The target, an ArsR family transcriptional regulator from Candidatus Accumulibacter: MDSATAHTFADRVREESRLEILRCLADAPEYTANDGLLHGHLLTCGLTVSHAALRTQLAWLNELGLAVVQRAGGELGITLATITDAGLDVAAGRSRVPGIARPRPGA

The starting antibody Fv: VH: EVQLVESGGGLVQPGGSLRLSCAASGFTISSARIHWVRQAPGKGLEWVGWIKSDKGSTNYADSVKGRFTISADTSKNTAYLQMNSLRAEDTAVYYCARLSVKKDKETGKPKQTHYWGQGTLVTVSS VL: DIQMTQSPSSLSASVGDRVTITCRASQDIYFLLAWYQQKPGKAPKLLIYSAAFLQSGVPSRFSGSGSGTDFTLTISSLQPEDFATYYCQQTFDETWTFGQGTKVEIK

This is the structural model for those sequences.
């Protein structure tokens, strides 16, 4: 019988940040936003994360194929994230992924 | 695979009404924005509006605001364009379209595709 | 609404020519611009997304550049199958505003 693993506050912040990143991208024009815009959005949601933590969550989402991260060409020098069709299902709660918070009904 | 099919076009008199359908397959309509775009004969593309069917929100071009309504029936996986108070300038081929994004398996980069239906012709004339 | 202005409205060129089409936005749209090709009686076909990224299956003679308000589609060596009308499209806001189109005719 396995003991339940305690959820830390940091774990919950990470899980909520991942969900809110996907939700922000789902509402964005062409499903795409840069990392600065995402960081600002998380702050307005009360999710205080560093730019490094944001980059780590984006890389994690990219690994799973829920978002795709790319660097725009040298002129812009920005990091872009684009939600995938699979990410849209997670953001809406039609799919579940361990490590991502579940959307609340009506939220 | 993602497919969109428009139907319901035809001939209608000025002041009349018509409802177009955009039947979707290969994806759940509630997970995507569906756009309507029209093209008058010999003219360019004109955006009409979109729906986010999971939230029920819509947006419209000024040229059709108040006359056109976009809706969705998630049980039929279909979006609709209700056109009222039709005018001659509404004569066009009407397309529905969506953006699909997948991670390219070979390169790891985003593969973005705008899927378009074949279009359905609406003619508004006396 | 954001206005998109294409130039020229039409052009004629010979096979092998380098063709350049420009698109100007009425406000900063960053890199959120797409280019489409449309042949008579067909739905538009995506060529370039996010200003510069080539859609899968599109020949490498097509390229896009620009950011902010000024964007360019280039065909490096025009081929007979490139006879078509080309549209730019902004996707910066949640509308899909198109340029008026550029008709390319082969001499």

Let's look at the site. A target loop carrying Glu30 and Tyr31 lies beside strands bearing Thr32, Val68 and Thr82, with helical Asp27 and Asp85 adding negative charge. The antibody meets this surface mostly through CDR-H3. Its residues are marked VH or VL, the target's are unmarked, and numbering is sequential along each chain. Every structure and outcome here is a computer prediction, untested by experiment.

## Design 1

We begin with VH p.Val101Phe and p.Lys103Ser, plus VL p.Phe31Leu and p.Asp93Asn, which together score far below the start. Originally, VH Val101 rests on Thr82, Ile83 and Thr84, VH Lys103 on Val68, and VL Phe31 on Leu80. The mutant cannot be placed reliably, so the cause stays open.

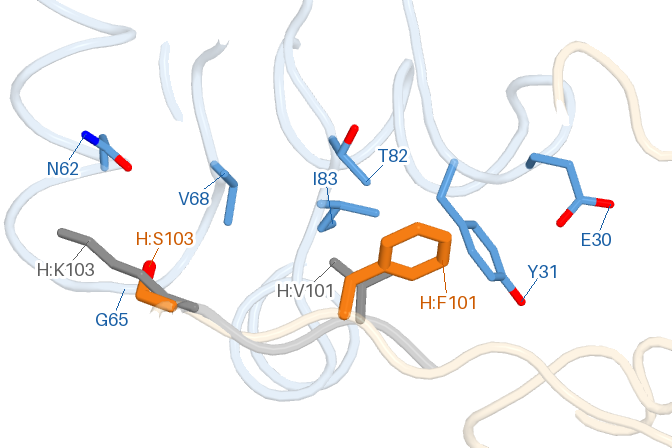
VH p.Val101Phe and p.Lys103Ser with Val68, Thr82 and Ile83; old side chains are gray, new ones orange and target residues blue. Each close-up shows one of several predicted models, with close polar atoms joined by dashes; the description keeps to bonds found in a majority of the models.

## Design 2

VH p.Arg33Lys with p.Val101Arg also ranks far lower, again without a trustworthy binding position. Both designs enlarge VH Val101, whose backbone hydrogen-bonds to Asp85. Bulk may disturb that close approach, though neither design isolates the change.

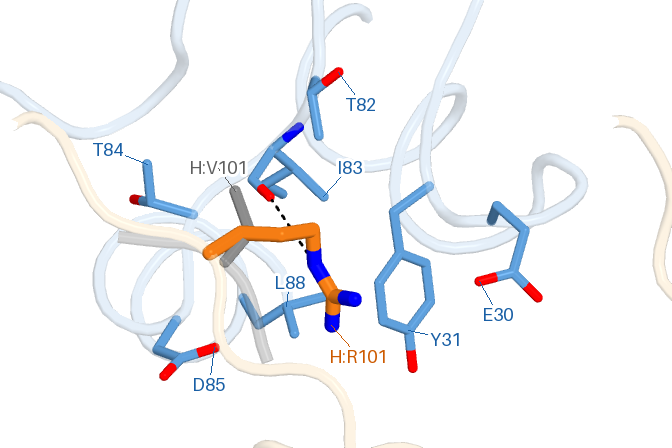
VH p.Val101Arg with Thr82, Thr84 and Asp85.

## Design 3

VH p.Gln112Lys scores far above the start and becomes the working design. Glutamine only grazes Thr32 and Thr82, whereas lysine hydrogen-bonds to Thr32, and VL Phe53 now meets Gln70. A longer, positive side chain plausibly suits the neighborhood of acidic Glu30.

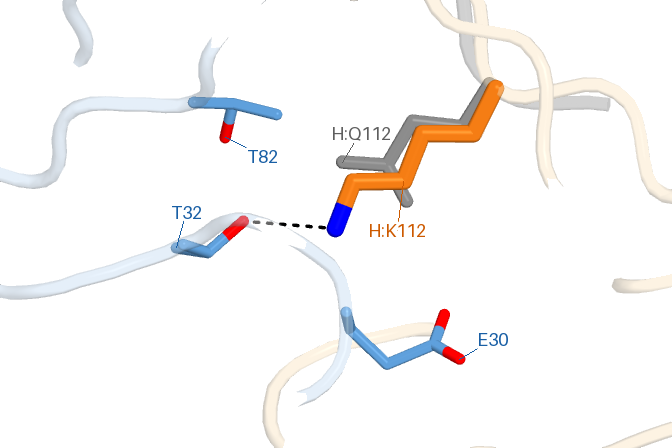
VH p.Gln112Lys with Glu30, Thr32 and Thr82.

## Design 4

On its own, VH p.Arg33Lys is expected to hurt. The main-chain bond to Tyr31 survives, but the hydrogen bond to Ala26's backbone goes. Arginine's broad guanidinium group probably reaches backbone carbonyls better than lysine's single amine.

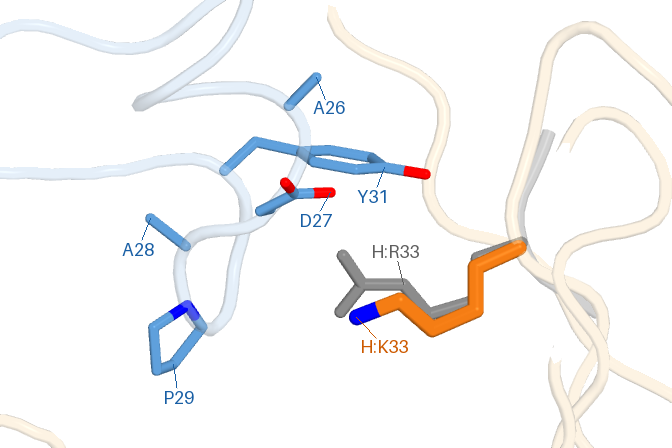
VH p.Arg33Lys with Ala26, Asp27 and Tyr31.

## Design 5

Next come VH p.Ala32Arg, p.Lys55Arg and p.Lys109Leu, with VL p.Phe92Tyr. The combination outperforms the working design in silico and replaces it.

Where alanine only brushed Tyr31, VH Arg32 bonds to Asp85's backbone, lies against Leu88 and forms a salt bridge with Asp89, although near positive Arg94. VH Arg55 loses the bridge to Asp27 and sits near Arg23, while VH Leu109 and VL Tyr92 remain marginal. VH Thr28 gains contact with Arg94, and VH Lys112 releases Thr32. We cannot credit any one mutation.

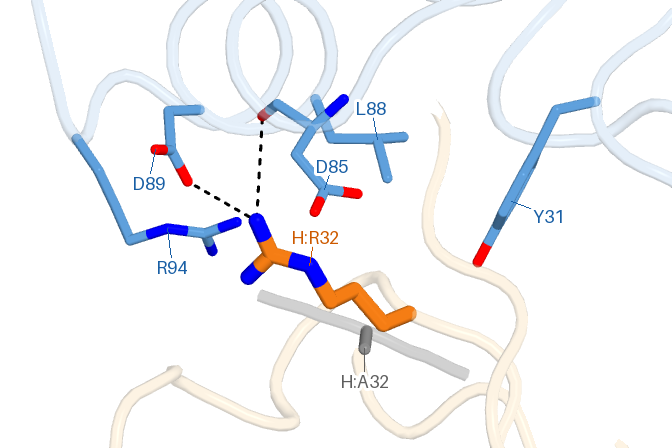
VH p.Ala32Arg with Asp85, Leu88, Asp89 and Arg94.

## Design 6

VL p.Thr91Ser scores about level, and we keep threonine. Both small hydroxyl residues sit against Glu30, so the methyl group seems dispensable.

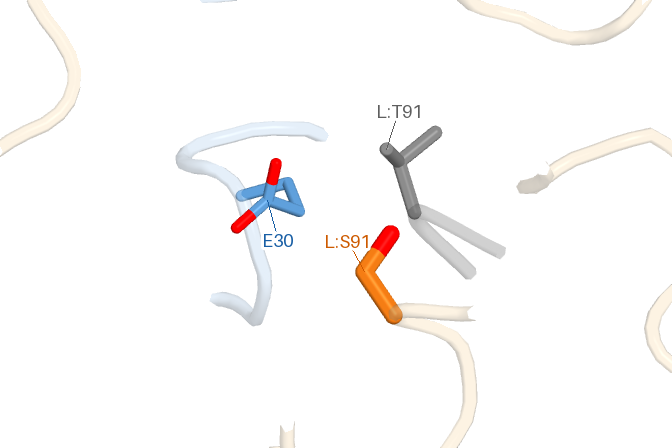
VL p.Thr91Ser with Glu30.

## Design 7

Combining VH p.Arg32Lys, p.Arg55Lys and p.Lys112Gln with VL p.Thr91Val gives an expected weaker binder. VH Lys32 keeps Asp89 but loses Asp85's backbone, VH Lys55 regains Asp27, and VH Gln112 makes no lasting contact. VL Val91 still meets Glu30, without a hydroxyl. Undoing Design 3 is a plausible cause, but it isn't isolated.

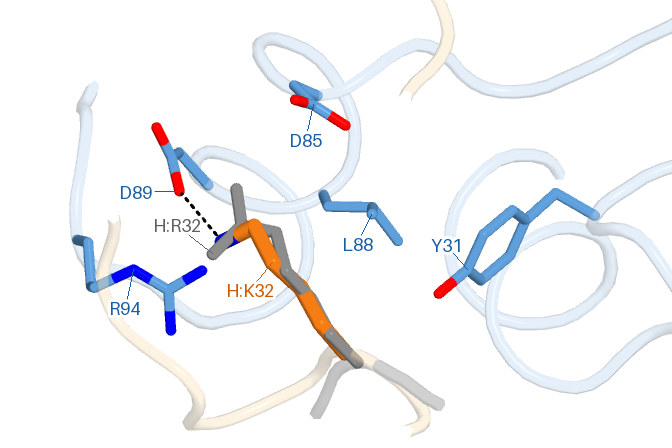
VH p.Arg32Lys with Asp85, Leu88 and Asp89.

## Design 8

With VH p.Leu99Asn, the design ranks lower. Leucine lies against Glu30 and Tyr31; asparagine keeps Tyr31 and hydrogen-bonds to Glu30, while VH Val101 leaves Ile83. The new bond apparently doesn't repay the loss of nonpolar packing.

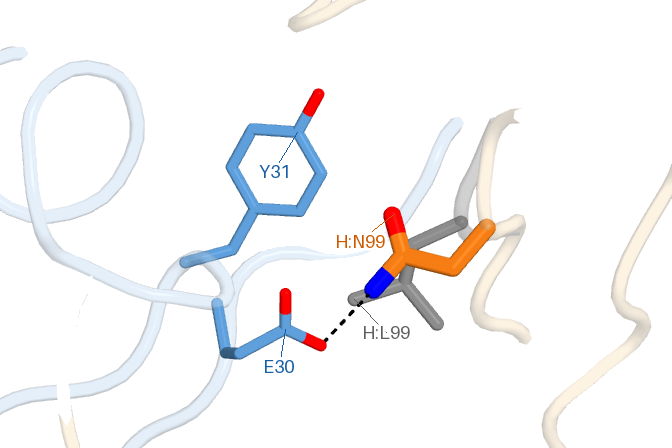
VH p.Leu99Asn with Glu30 and Tyr31.

## Design 9

VH p.Arg33Asn underperforms in silico. Arginine is now bonding to the backbone of Asp27 and Ala28, and the shorter asparagine reaches neither, keeping only the main-chain bond to Tyr31. As with lysine, losing the guanidinium looks costly.

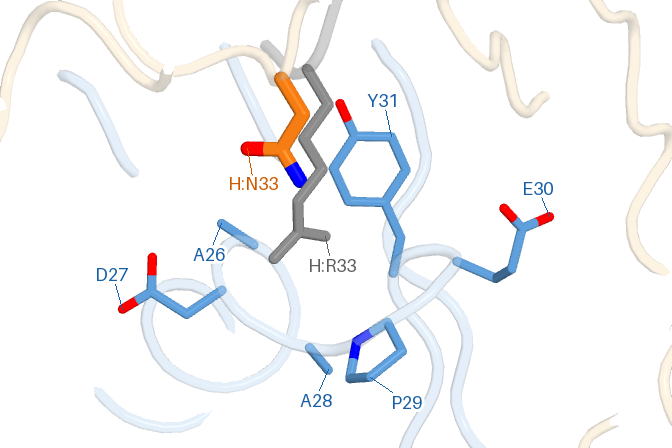
VH p.Arg33Asn with Asp27, Ala28 and Tyr31.

## Design 10

VH p.His114Phe with VL p.Leu32Phe is expected to help, and both pass into the working design. VH 114 only skims Glu30, before and after. VL Phe32, however, presses against Glu30 and Thr32, where leucine had no steady contact.

Around them, VH Lys112 gains packing and a salt bridge with Glu30, and VL Thr91 hydrogen-bonds to it as VL Trp96 lets go. The pair may enclose this glutamate more snugly, though we can't separate their contributions.

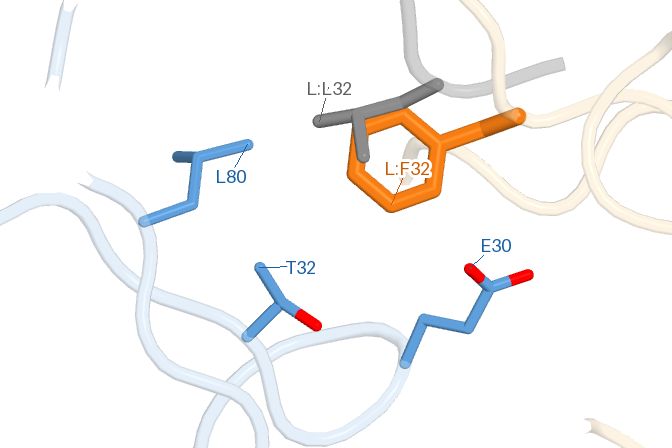
VL p.Leu32Phe with Glu30, Thr32 and Leu80.

## Design 11

VL p.Thr91Leu scores below the working design. Leucine still touches Glu30 but cannot hydrogen-bond to it. Since serine was tolerated, a small hydroxyl side chain seems the better fit.

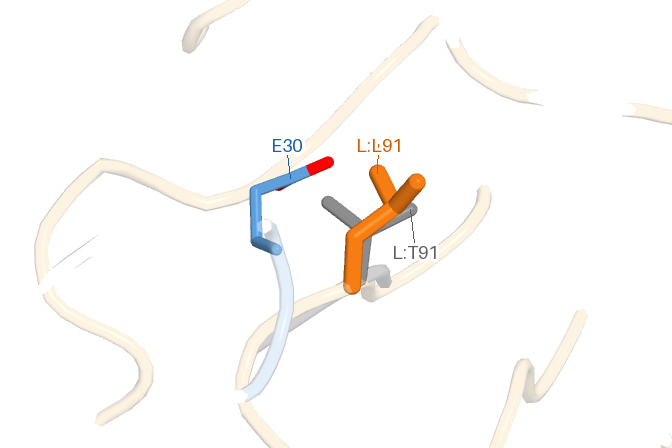
VL p.Thr91Leu with Glu30.

## Design 12

Reverting with VH p.Arg32Ala leaves the ranking essentially unchanged, so arginine stays. Alanine gives up salt bridges to Asp85 and Asp89 and packing on Leu88, but also escapes Arg94's like charge. Meanwhile, VH Ser31 takes over contact with Leu88 and Asp89, which may compensate. Notice that an extensive set of contacts can be replaceable.

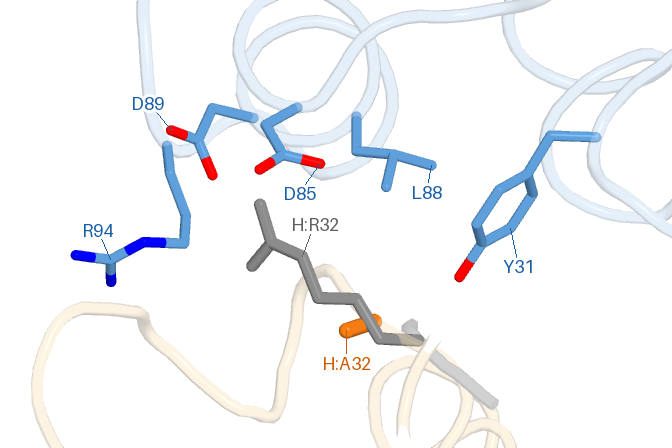
VH p.Arg32Ala with Asp85, Leu88, Asp89 and Arg94.

## Design 13

VH p.Phe114Trp is expected to be a much weaker binder. Phenylalanine hardly touches Glu30, and tryptophan has no steady target contact. Yet VH Lys112 and VL Phe32 both stop packing against Glu30, suggesting that the larger ring disturbs its neighbors.

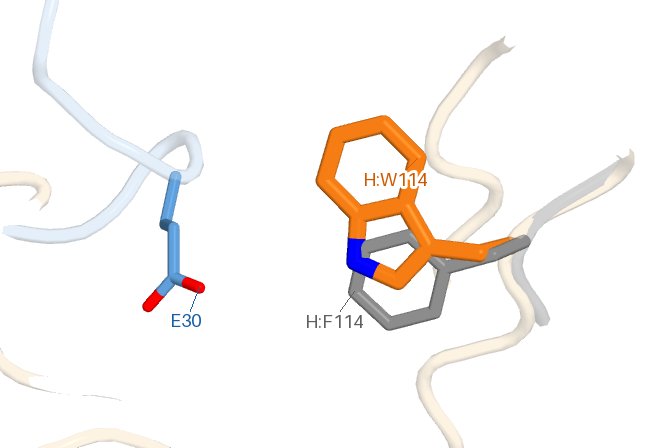
VH p.Phe114Trp with Glu30.

## Design 14

Now take VH p.Leu99Ile, p.Ser100Asn and p.Lys103Arg, with VL p.Phe31Ala: the design ranks far lower. VH Ile99 only grazes Glu30 and Tyr31, VH Asn100 loses the hydrogen bond to Asp85, and VH Arg103 loses the one to Asn62's backbone. VL Ala31 leaves Leu80, and the contacts around Glu30 thin out. Each substitution looks modest or local, but the losses probably accumulate.

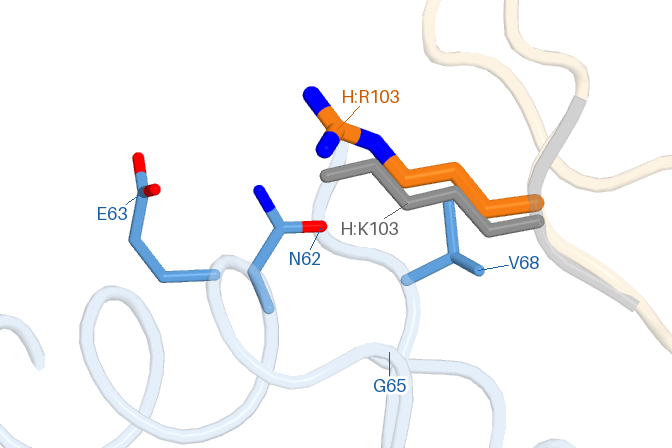
VH p.Lys103Arg with Asn62 and Val68.

## Design 15

Together, VH p.Leu99Arg and p.Phe114Lys score far below the working design. VH Arg99 keeps leucine's packing and adds a salt bridge to Glu30, and VH Lys114 stays peripheral. But VH Lys112 loses both its bridge and its packing there. Several positive charges may be competing for one carboxylate.

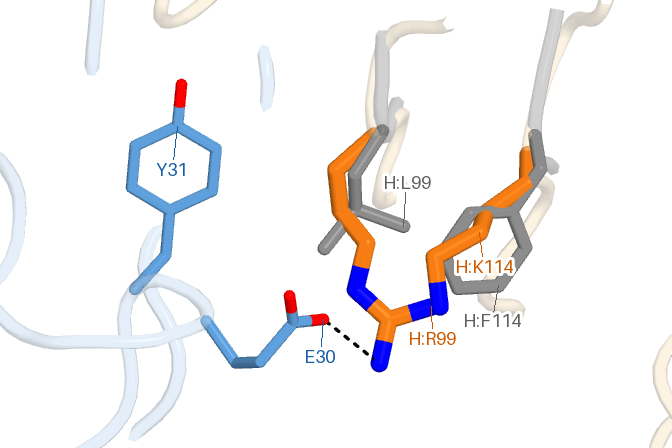
VH p.Leu99Arg and p.Phe114Lys with Glu30 and Tyr31.

## Design 16

VH p.Lys103Pro with VL p.Asp93Asn is expected to hurt. Proline keeps Val68 and adds Gly65 and Thr84, but drops the hydrogen bond to Asn62's backbone. VL Asn93 loses only a faint touch on Pro29. The missing bond or a stiffer loop could be responsible, though the mutations aren't tested apart.

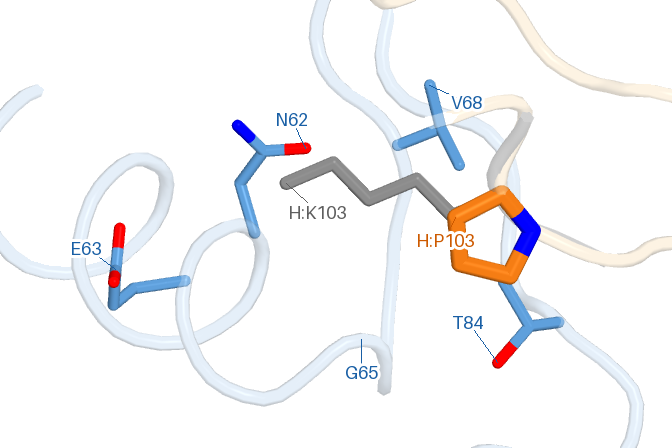
VH p.Lys103Pro with Asn62, Gly65, Val68 and Thr84.

## Design 17

VH p.Thr28Asn with VL p.Phe32Met ranks about the same and is not carried forward. VH Asn28 meets Arg94 as threonine did. VL Met32 keeps Thr32 but leaves Glu30, while VL Phe31 gains Gln70. An aromatic ring at VL 32 may therefore be optional.

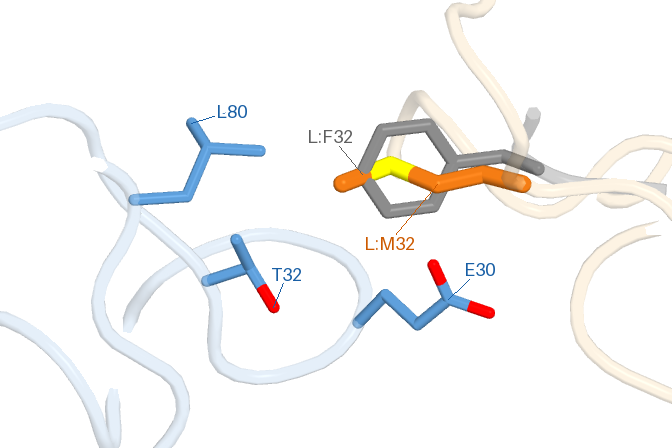
VL p.Phe32Met with Glu30, Thr32 and Leu80.

## What the target wants

The best overall is Design 10, which scores far above the start and has a confidently predicted interface. It carries VH p.Ala32Arg, p.Lys55Arg, p.Lys109Leu, p.Gln112Lys and p.His114Phe, with VL p.Leu32Phe and p.Phe92Tyr.

Its sequence: VH: EVQLVESGGGLVQPGGSLRLSCAASGFTISSRRIHWVRQAPGKGLEWVGWIKSDRGSTNYADSVKGRFTISADTSKNTAYLQMNSLRAEDTAVYYCARLSVKKDKETGLPKKTFYWGQGTLVTVSS VL: DIQMTQSPSSLSASVGDRVTITCRASQDIYFFLAWYQQKPGKAPKLLIYSAAFLQSGVPSRFSGSGSGTDFTLTISSLQPEDFATYYCQQTYDETWTFGQGTKVEIK

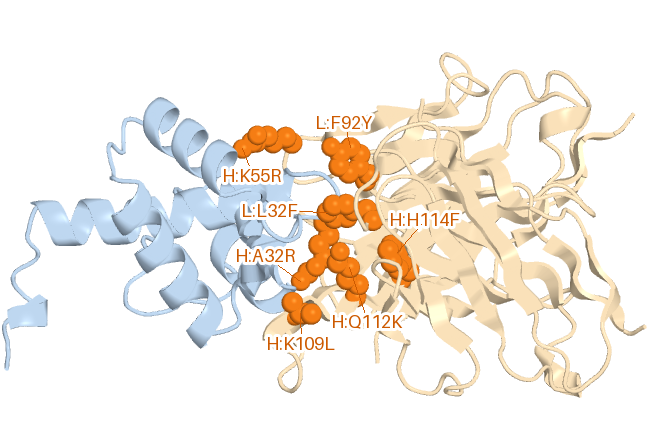
The final complex, with the target pale blue, the binder pale orange and side chains that differ from the start as orange spheres.

The predictions favor surrounding Glu30 with mixed chemistry: lysine at VH 112, leucine at VH 99, a small hydroxyl at VL 91, and phenylalanine or perhaps methionine at VL 32. They also favor arginine at VH 33, bonding to the backbone around Asp27, and phenylalanine over tryptophan at VH 114.

On the evidence of combined mutations only, they support keeping VH Ser100 and a compact VH Val101 at Asp85, VH Lys103 at Asn62, and VL Phe31 on Leu80. VH Lys52 and Arg98 bridge to Asp27 and Asp85 but were never varied, and VH 32 accepts alanine or arginine.

The changes to avoid, by these predictions, are extra bulk at VH 101 or 114, loss of the VL 91 hydroxyl, and more positive charge crowded around Glu30. A new hydrogen bond or salt bridge is a poor guide if it displaces contacts already there.